# Editing a minibinder against 3-hydroxyacyl-CoA dehydrogenase

The target is 3-hydroxyacyl-CoA dehydrogenase from Microbacteriaceae.

Target sequence: MPDPRPLVTNLARCVIEILAGARDIEQIARWVSDEVYRHLLKRCVLATRARSARSASAPRPTFSVGAVRLTEPDAGVVEAVVVMHGRARSRAVAIRLEAMGARWRATAIHVL

Starting binder: DDDDDDDDDDEELFEKVYAKIKKLMKQAAASGPPSPEEKVVKIIKTNMKKLSSDKFVKLFENLFDLNPPFFFAIVKRFKEL

The predicted pose of the binder on its target:
Amino acid sequence: MPDPRPLVTNLARCVIEILAGARDIEQIARWVSDEVYRHLLKRCVLATRARSARSASAPRPTFSVGAVRLTEPDAGVVEAVVVMHGRARSRAVAIRLEAMGARWRATAIHVL
Amino acid sequence: DDDDDDDDDDEELFEKVYAKIKKLMKQAAASGPPSPEEKVVKIIKTNMKKLSSDKFVKLFENLFDLNPPFFFAIVKRFKEL
């Protein structure tokens, strides 16, 4: 199995950017379950409508990755929390990965 | 003028909140409603605006380290409520 640490780190970065309107959700679609995809898409559409109503620009968020904590509670399961440090505040992203053949797939993503 | 960083007060609040959460998690879950998970979500929501974002995320880091299944139960309830 590939190393899950770069994957959870990348997913956390991408999800924050997607919710900010700076990244297309299709760039991570192959890495997430249908349930996660639908949830993120709904949040993304709502966020886009809110920005349009305010006529706000959607600048790319600036952040760095802090702590990445991982456990493997069972074979083929990874649970992680990724800390992201933004200009204004820090955020945590909780991610669960499950093995799908030789690849990981995120079955849960929560931005805190 | 004393630019004493809010870190001291912020750290004190964090320690009180985290100690309360740990105590709830260690006690047997034989009690009826509210569940330990519900109690913890309420404590976090009550204090989240008082904590710096750094302490808020540290709280979840520590919960993850202490009991990952409980952590995910909290996270699911926190975002759904």

Every structure and outcome here is computed, and none comes from measurement.

## 1. Positions 72 and 78

The first mutant changes the binder's F to K at position 72 and F to I at position 78. Predicted affinity decreases sharply. In helix 4, F72 rests against target E79, A94 and I95, while F78 only grazes target L112. The mutant cannot be placed reliably, but lysine's charge plausibly suits the partly nonpolar site poorly.

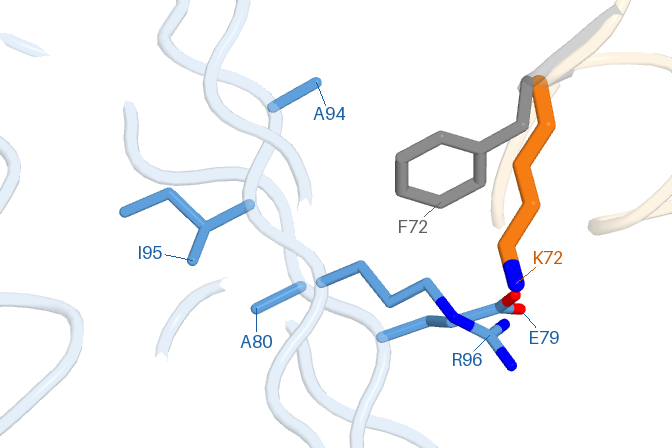
F to K at position 72, overlaid on the earlier pose, with the old side chain gray, the new one orange and target residues, including E79, A94 and I95, blue. Only one of the repeated predictions is pictured each time, with dashes for its possible hydrogen bonds; the text follows the consensus of the predictions, so the two can differ.

## 2. Positions 71 and 72

With F to I at position 71 and F to V at position 72, predicted affinity decreases steeply. Binder F71 covers target V81 and A94, beside F72. The replacements are still hydrophobic, yet no dependable binding mode emerges, suggesting that reach and shape also matter.

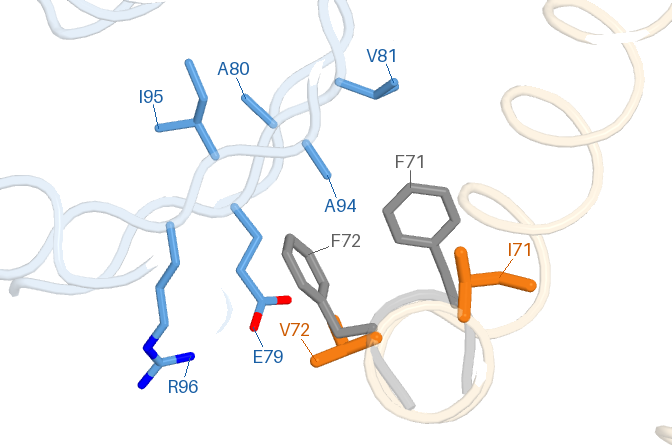
F to I at position 71 and F to V at position 72, overlaid on the earlier pose near target V81 and A94.

## 3. Positions 61, 71 and 79

This mutant combines E to K at position 61, F to A at position 71 and K to L at position 79. The decrease in predicted affinity is large. Binder E61, in helix 3, forms a salt bridge with target R69, which lysine might repel, and alanine removes the F71 ring. The new contacts are too uncertain to apportion blame.

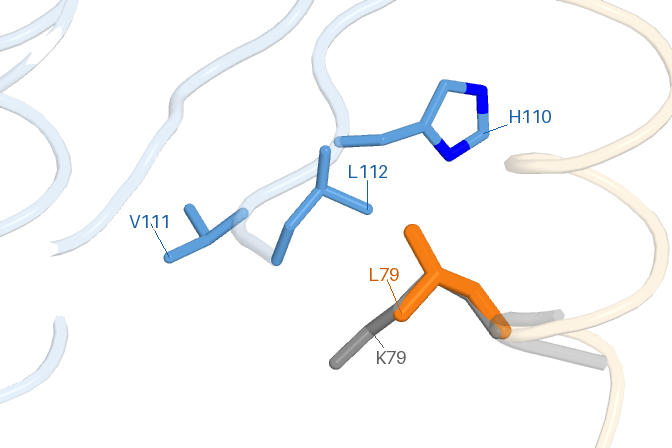
K to L at position 79, overlaid on the earlier pose near target H110 and L112.

## 4. Positions 64 and 68

Changing F to L at position 64 and P to H at position 68 greatly decreases predicted affinity. Binder F64 spans two target strands, at R69 to T71 and E79 to V81, whereas P68 merely brushes the target. No convincing complex results, perhaps because leucine cannot replace the broad ring.

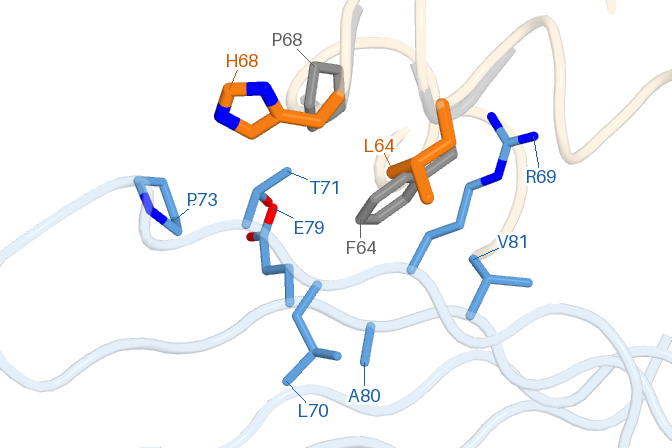
F to L at position 64 and P to H at position 68, beside target R69, T71 and E79.

## 5. Positions 53, 64 and 71

The edits are S to T at position 53, F to V at position 64 and F to Y at position 71. Predicted affinity decreases sharply. Binder S53 hydrogen-bonds to the backbone of target S90. Threonine keeps a hydroxyl, making the two phenylalanine edits likelier suspects, though the mutant's placement is unresolved.

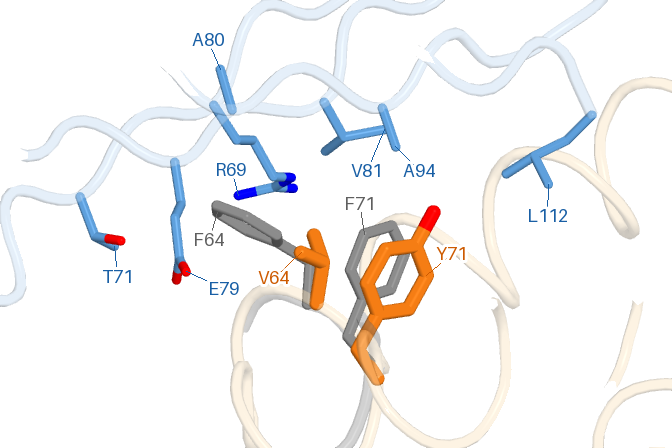
F to V at position 64 and F to Y at position 71, overlaid on the earlier pose near target V81 and A94.

## 6. Positions 61 and 79

After E to W at position 61 and K to L at position 79, predicted affinity decreases. Tryptophan spreads over target A67 to R69, V81 and V83, and leucine meets target H110 and L112. However, position 61 loses its salt bridge and binder F64 loses touch with target L70, which may outweigh the added packing.

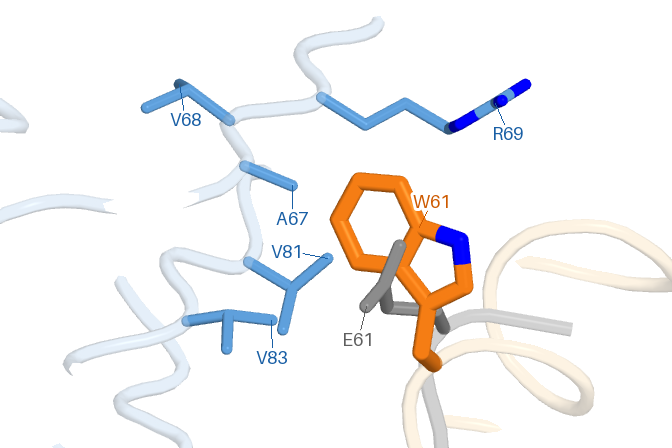
E to W at position 61, beside target A67, R69 and V83.

## 7. Positions 56, 64 and 71

Here F to L at position 56 accompanies F to W at positions 64 and 71. Predicted affinity decreases greatly, so the starting design remains the running best. Binder F56 lies against target L112, while F64 and F71 share target V81. The mutant has no trustworthy pose, and two bulkier rings may crowd that shared surface.

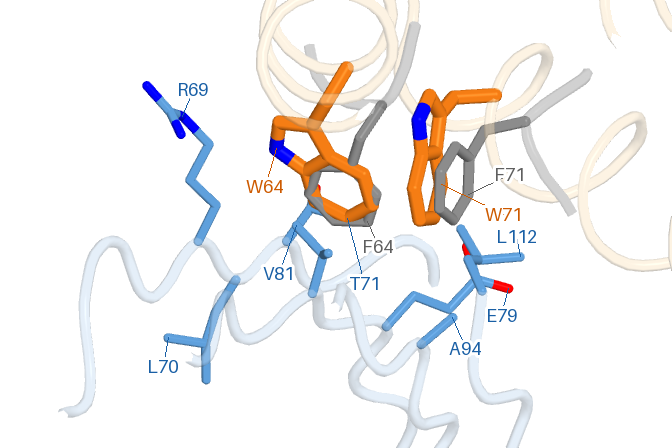
F to W at positions 64 and 71, beside target T71, V81 and A94.

## 8. Positions 24 and 72

With L to Y at position 24 and F to M at position 72, predicted affinity increases, and this mutant becomes the running best. Position 24, in helix 1, stays clear of lasting target contact. Binder M72 still touches target E79 but gives up A94 and I95, so the contacts do not explain the gain. Flexible, uncharged methionine may fit where lysine and valine do not, but either edit could be responsible.

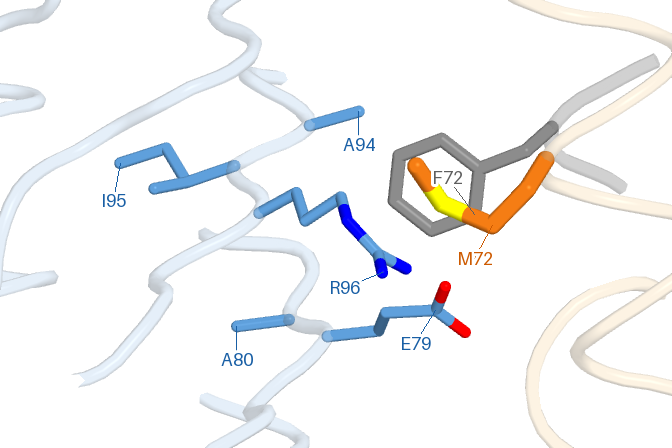
F to M at position 72, beside target E79, A94 and R96.

## 9. Positions 64 and 65

Pairing F to Y at position 64 with D to N at position 65 decreases predicted affinity steeply. Neutral asparagine cannot keep binder D65's salt bridge to target R69, and tyrosine may bury a hydroxyl without a partner. Both ideas are tentative, as the complex is poorly defined.

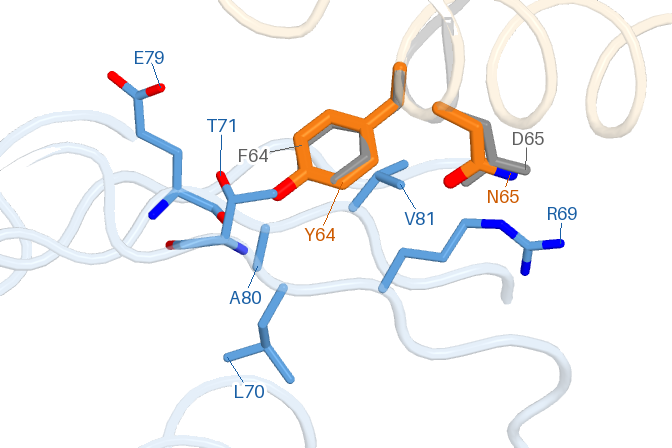
F to Y at position 64 and D to N at position 65, overlaid on the earlier pose near target R69 and V81.

## 10. Positions 75 and 79

The edits are V to A at position 75 and K to E at position 79. Predicted affinity increases, and both carry forward. Where lysine has no lasting contact, binder E79 forms a salt bridge with target R43 and hydrogen-bonds to target H39, H110 and the V111 backbone. Binder A75 keeps target H110 and L112 but releases A94. Meanwhile, binder F71 gains target L112, and binder M72 gains target A94 and R96. The polar network probably helps, and alanine may let helix 4 settle closer, but their effects are not separated.

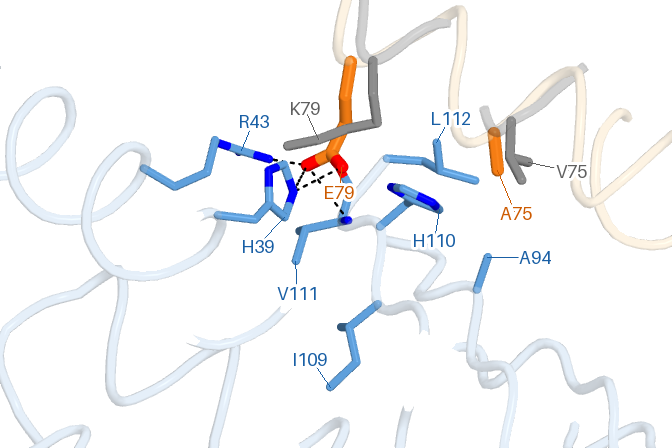
V to A at position 75 and K to E at position 79, beside target H39, R43 and H110.

## 11. Positions 60 and 69

Changing F to L at position 60 and P to T at position 69 leaves predicted affinity about level, and neither edit is kept. Leucine preserves the contact with target L112, and threonine hydrogen-bonds to target E79, which proline only skims. Losses elsewhere, including binder D54's hydrogen bond to target S90, may cancel the benefit.

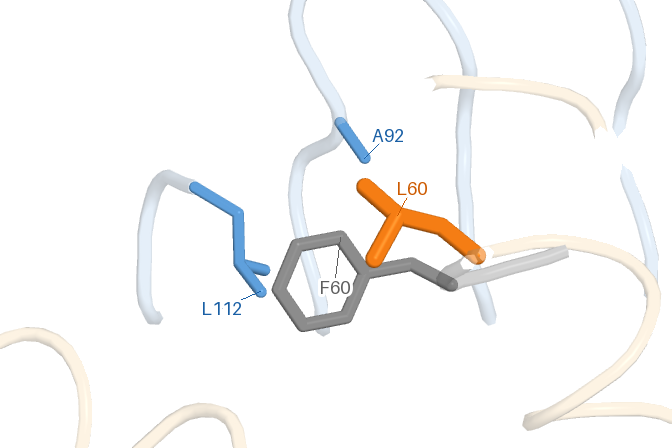
F to L at position 60, beside target A92 and L112.

## 12. Positions 61 and 69

With E to V at position 61 and P to T at position 69, predicted affinity is essentially unchanged, and the running best stands. Valine leans on target R69 but loses the salt bridge and the contact with target V83. Threonine's hydrogen bond to target E79 may compensate, or that bridge may matter little.

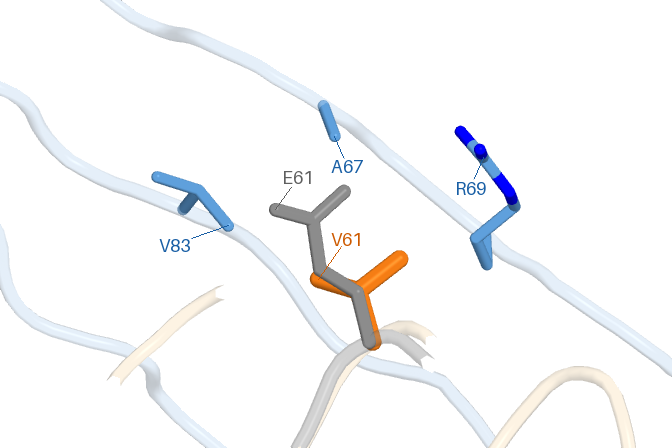
E to V at position 61, beside target A67, R69 and V83.

## 13. Positions 53 and 64

This mutant carries S to L at position 53 and F to Y at position 64. A large decrease in predicted affinity follows. Leucine lacks serine's hydroxyl for bonding near target S90, and the broad F64 contact is altered again. With no reliable pose, either could be the cause.

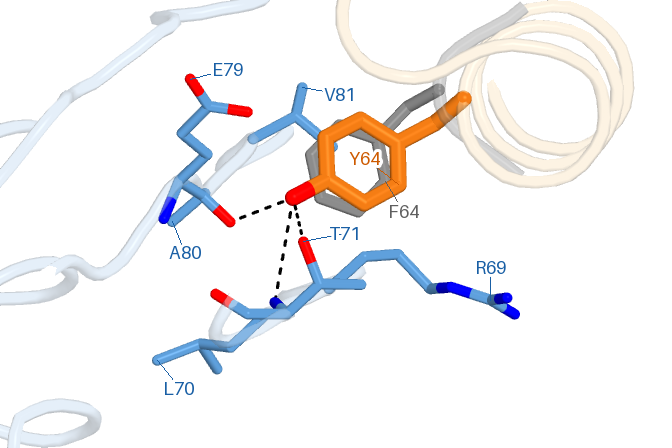
F to Y at position 64, beside target R69, T71 and V81.

## 14. Positions 61 and 75

Combining E to N at position 61 with A to S at position 75 decreases predicted affinity. Asparagine touches target R69 without a salt bridge, while serine keeps alanine's neighbours, target H110 and L112. Since valine also lacks the bridge, the cost may instead come from partly burying polar groups.

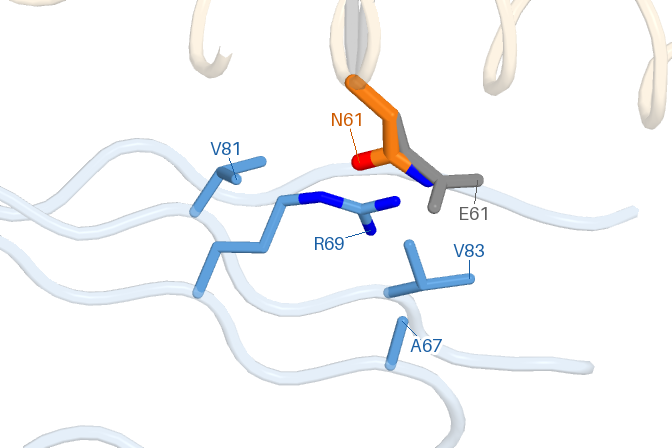
E to N at position 61, beside target R69 and V83.

## 15. Positions 33, 49 and 61

The edits are P to Y at position 33, K to G at position 49 and E to V at position 61. Predicted affinity increases, making this the running best. Positions 33, in a loop, and 49, in helix 2, make no persistent target contact before or after. Valine again trades the salt bridge for simple contact with target R69. These contacts do not explain the gain, and no single edit can claim it.

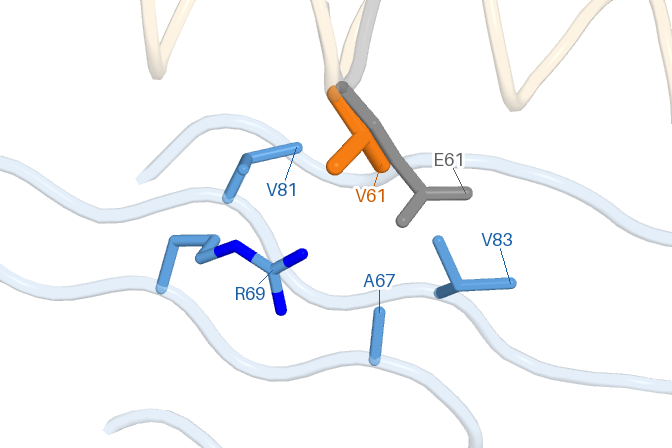
E to V at position 61, beside target R69, V81 and V83.

## 16. Positions 68 and 81

After P to A at position 68 and L to Q at position 81, predicted affinity holds roughly steady, and neither edit is kept. Proline rests on target T71, which alanine only brushes, suggesting a minor contact. Position 81 does not engage the target with either side chain.

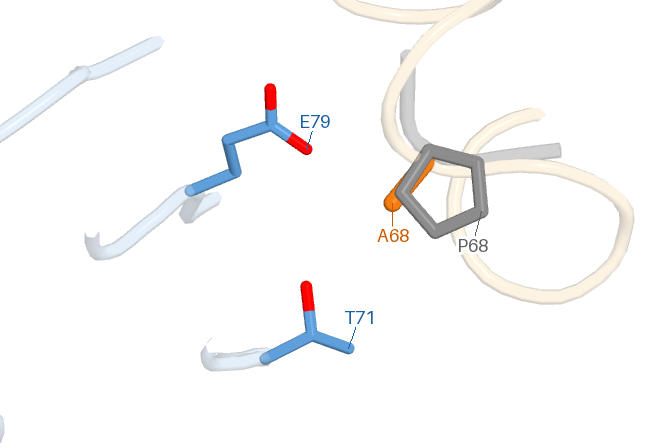
P to A at position 68, beside target T71 and E79.

## The resulting design

Mutant 15, which inherits the edits of mutants 8 and 10, is the best overall, with predicted affinity far above the start.

Final binder: DDDDDDDDDDEELFEKVYAKIKKYMKQAAASGYPSPEEKVVKIIKTNMGKLSSDKFVKLFVNLFDLNPPFFMAIAKRFEEL

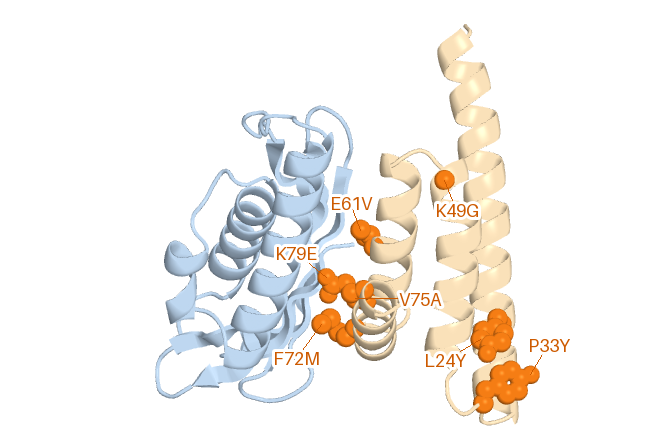
The final complex, with the target pale blue, the binder pale orange and side chains that differ from the start as orange spheres.

The predictions favor binder helices 3 and 4 laying nonpolar side chains across the target's strands, especially V81, A94 and L112. Because edits always come in groups, individual preferences remain inferences. The binder's core appears to need phenylalanine at 64 and 71, since every mutant altering either fares far worse. Methionine at 72 and alanine at 75 suit the neighbouring surface.

Around that core, the predictions favor binder E79 facing target H39, R43 and H110, binder D65 paired with target R69, and binder S53 and D54 bonding to target S90. Position 61 accepts valine or glutamate. They argue against resizing or hydroxylating the two core rings, lysine or valine at 72, serine at 75, and lysine, tryptophan or asparagine at 61.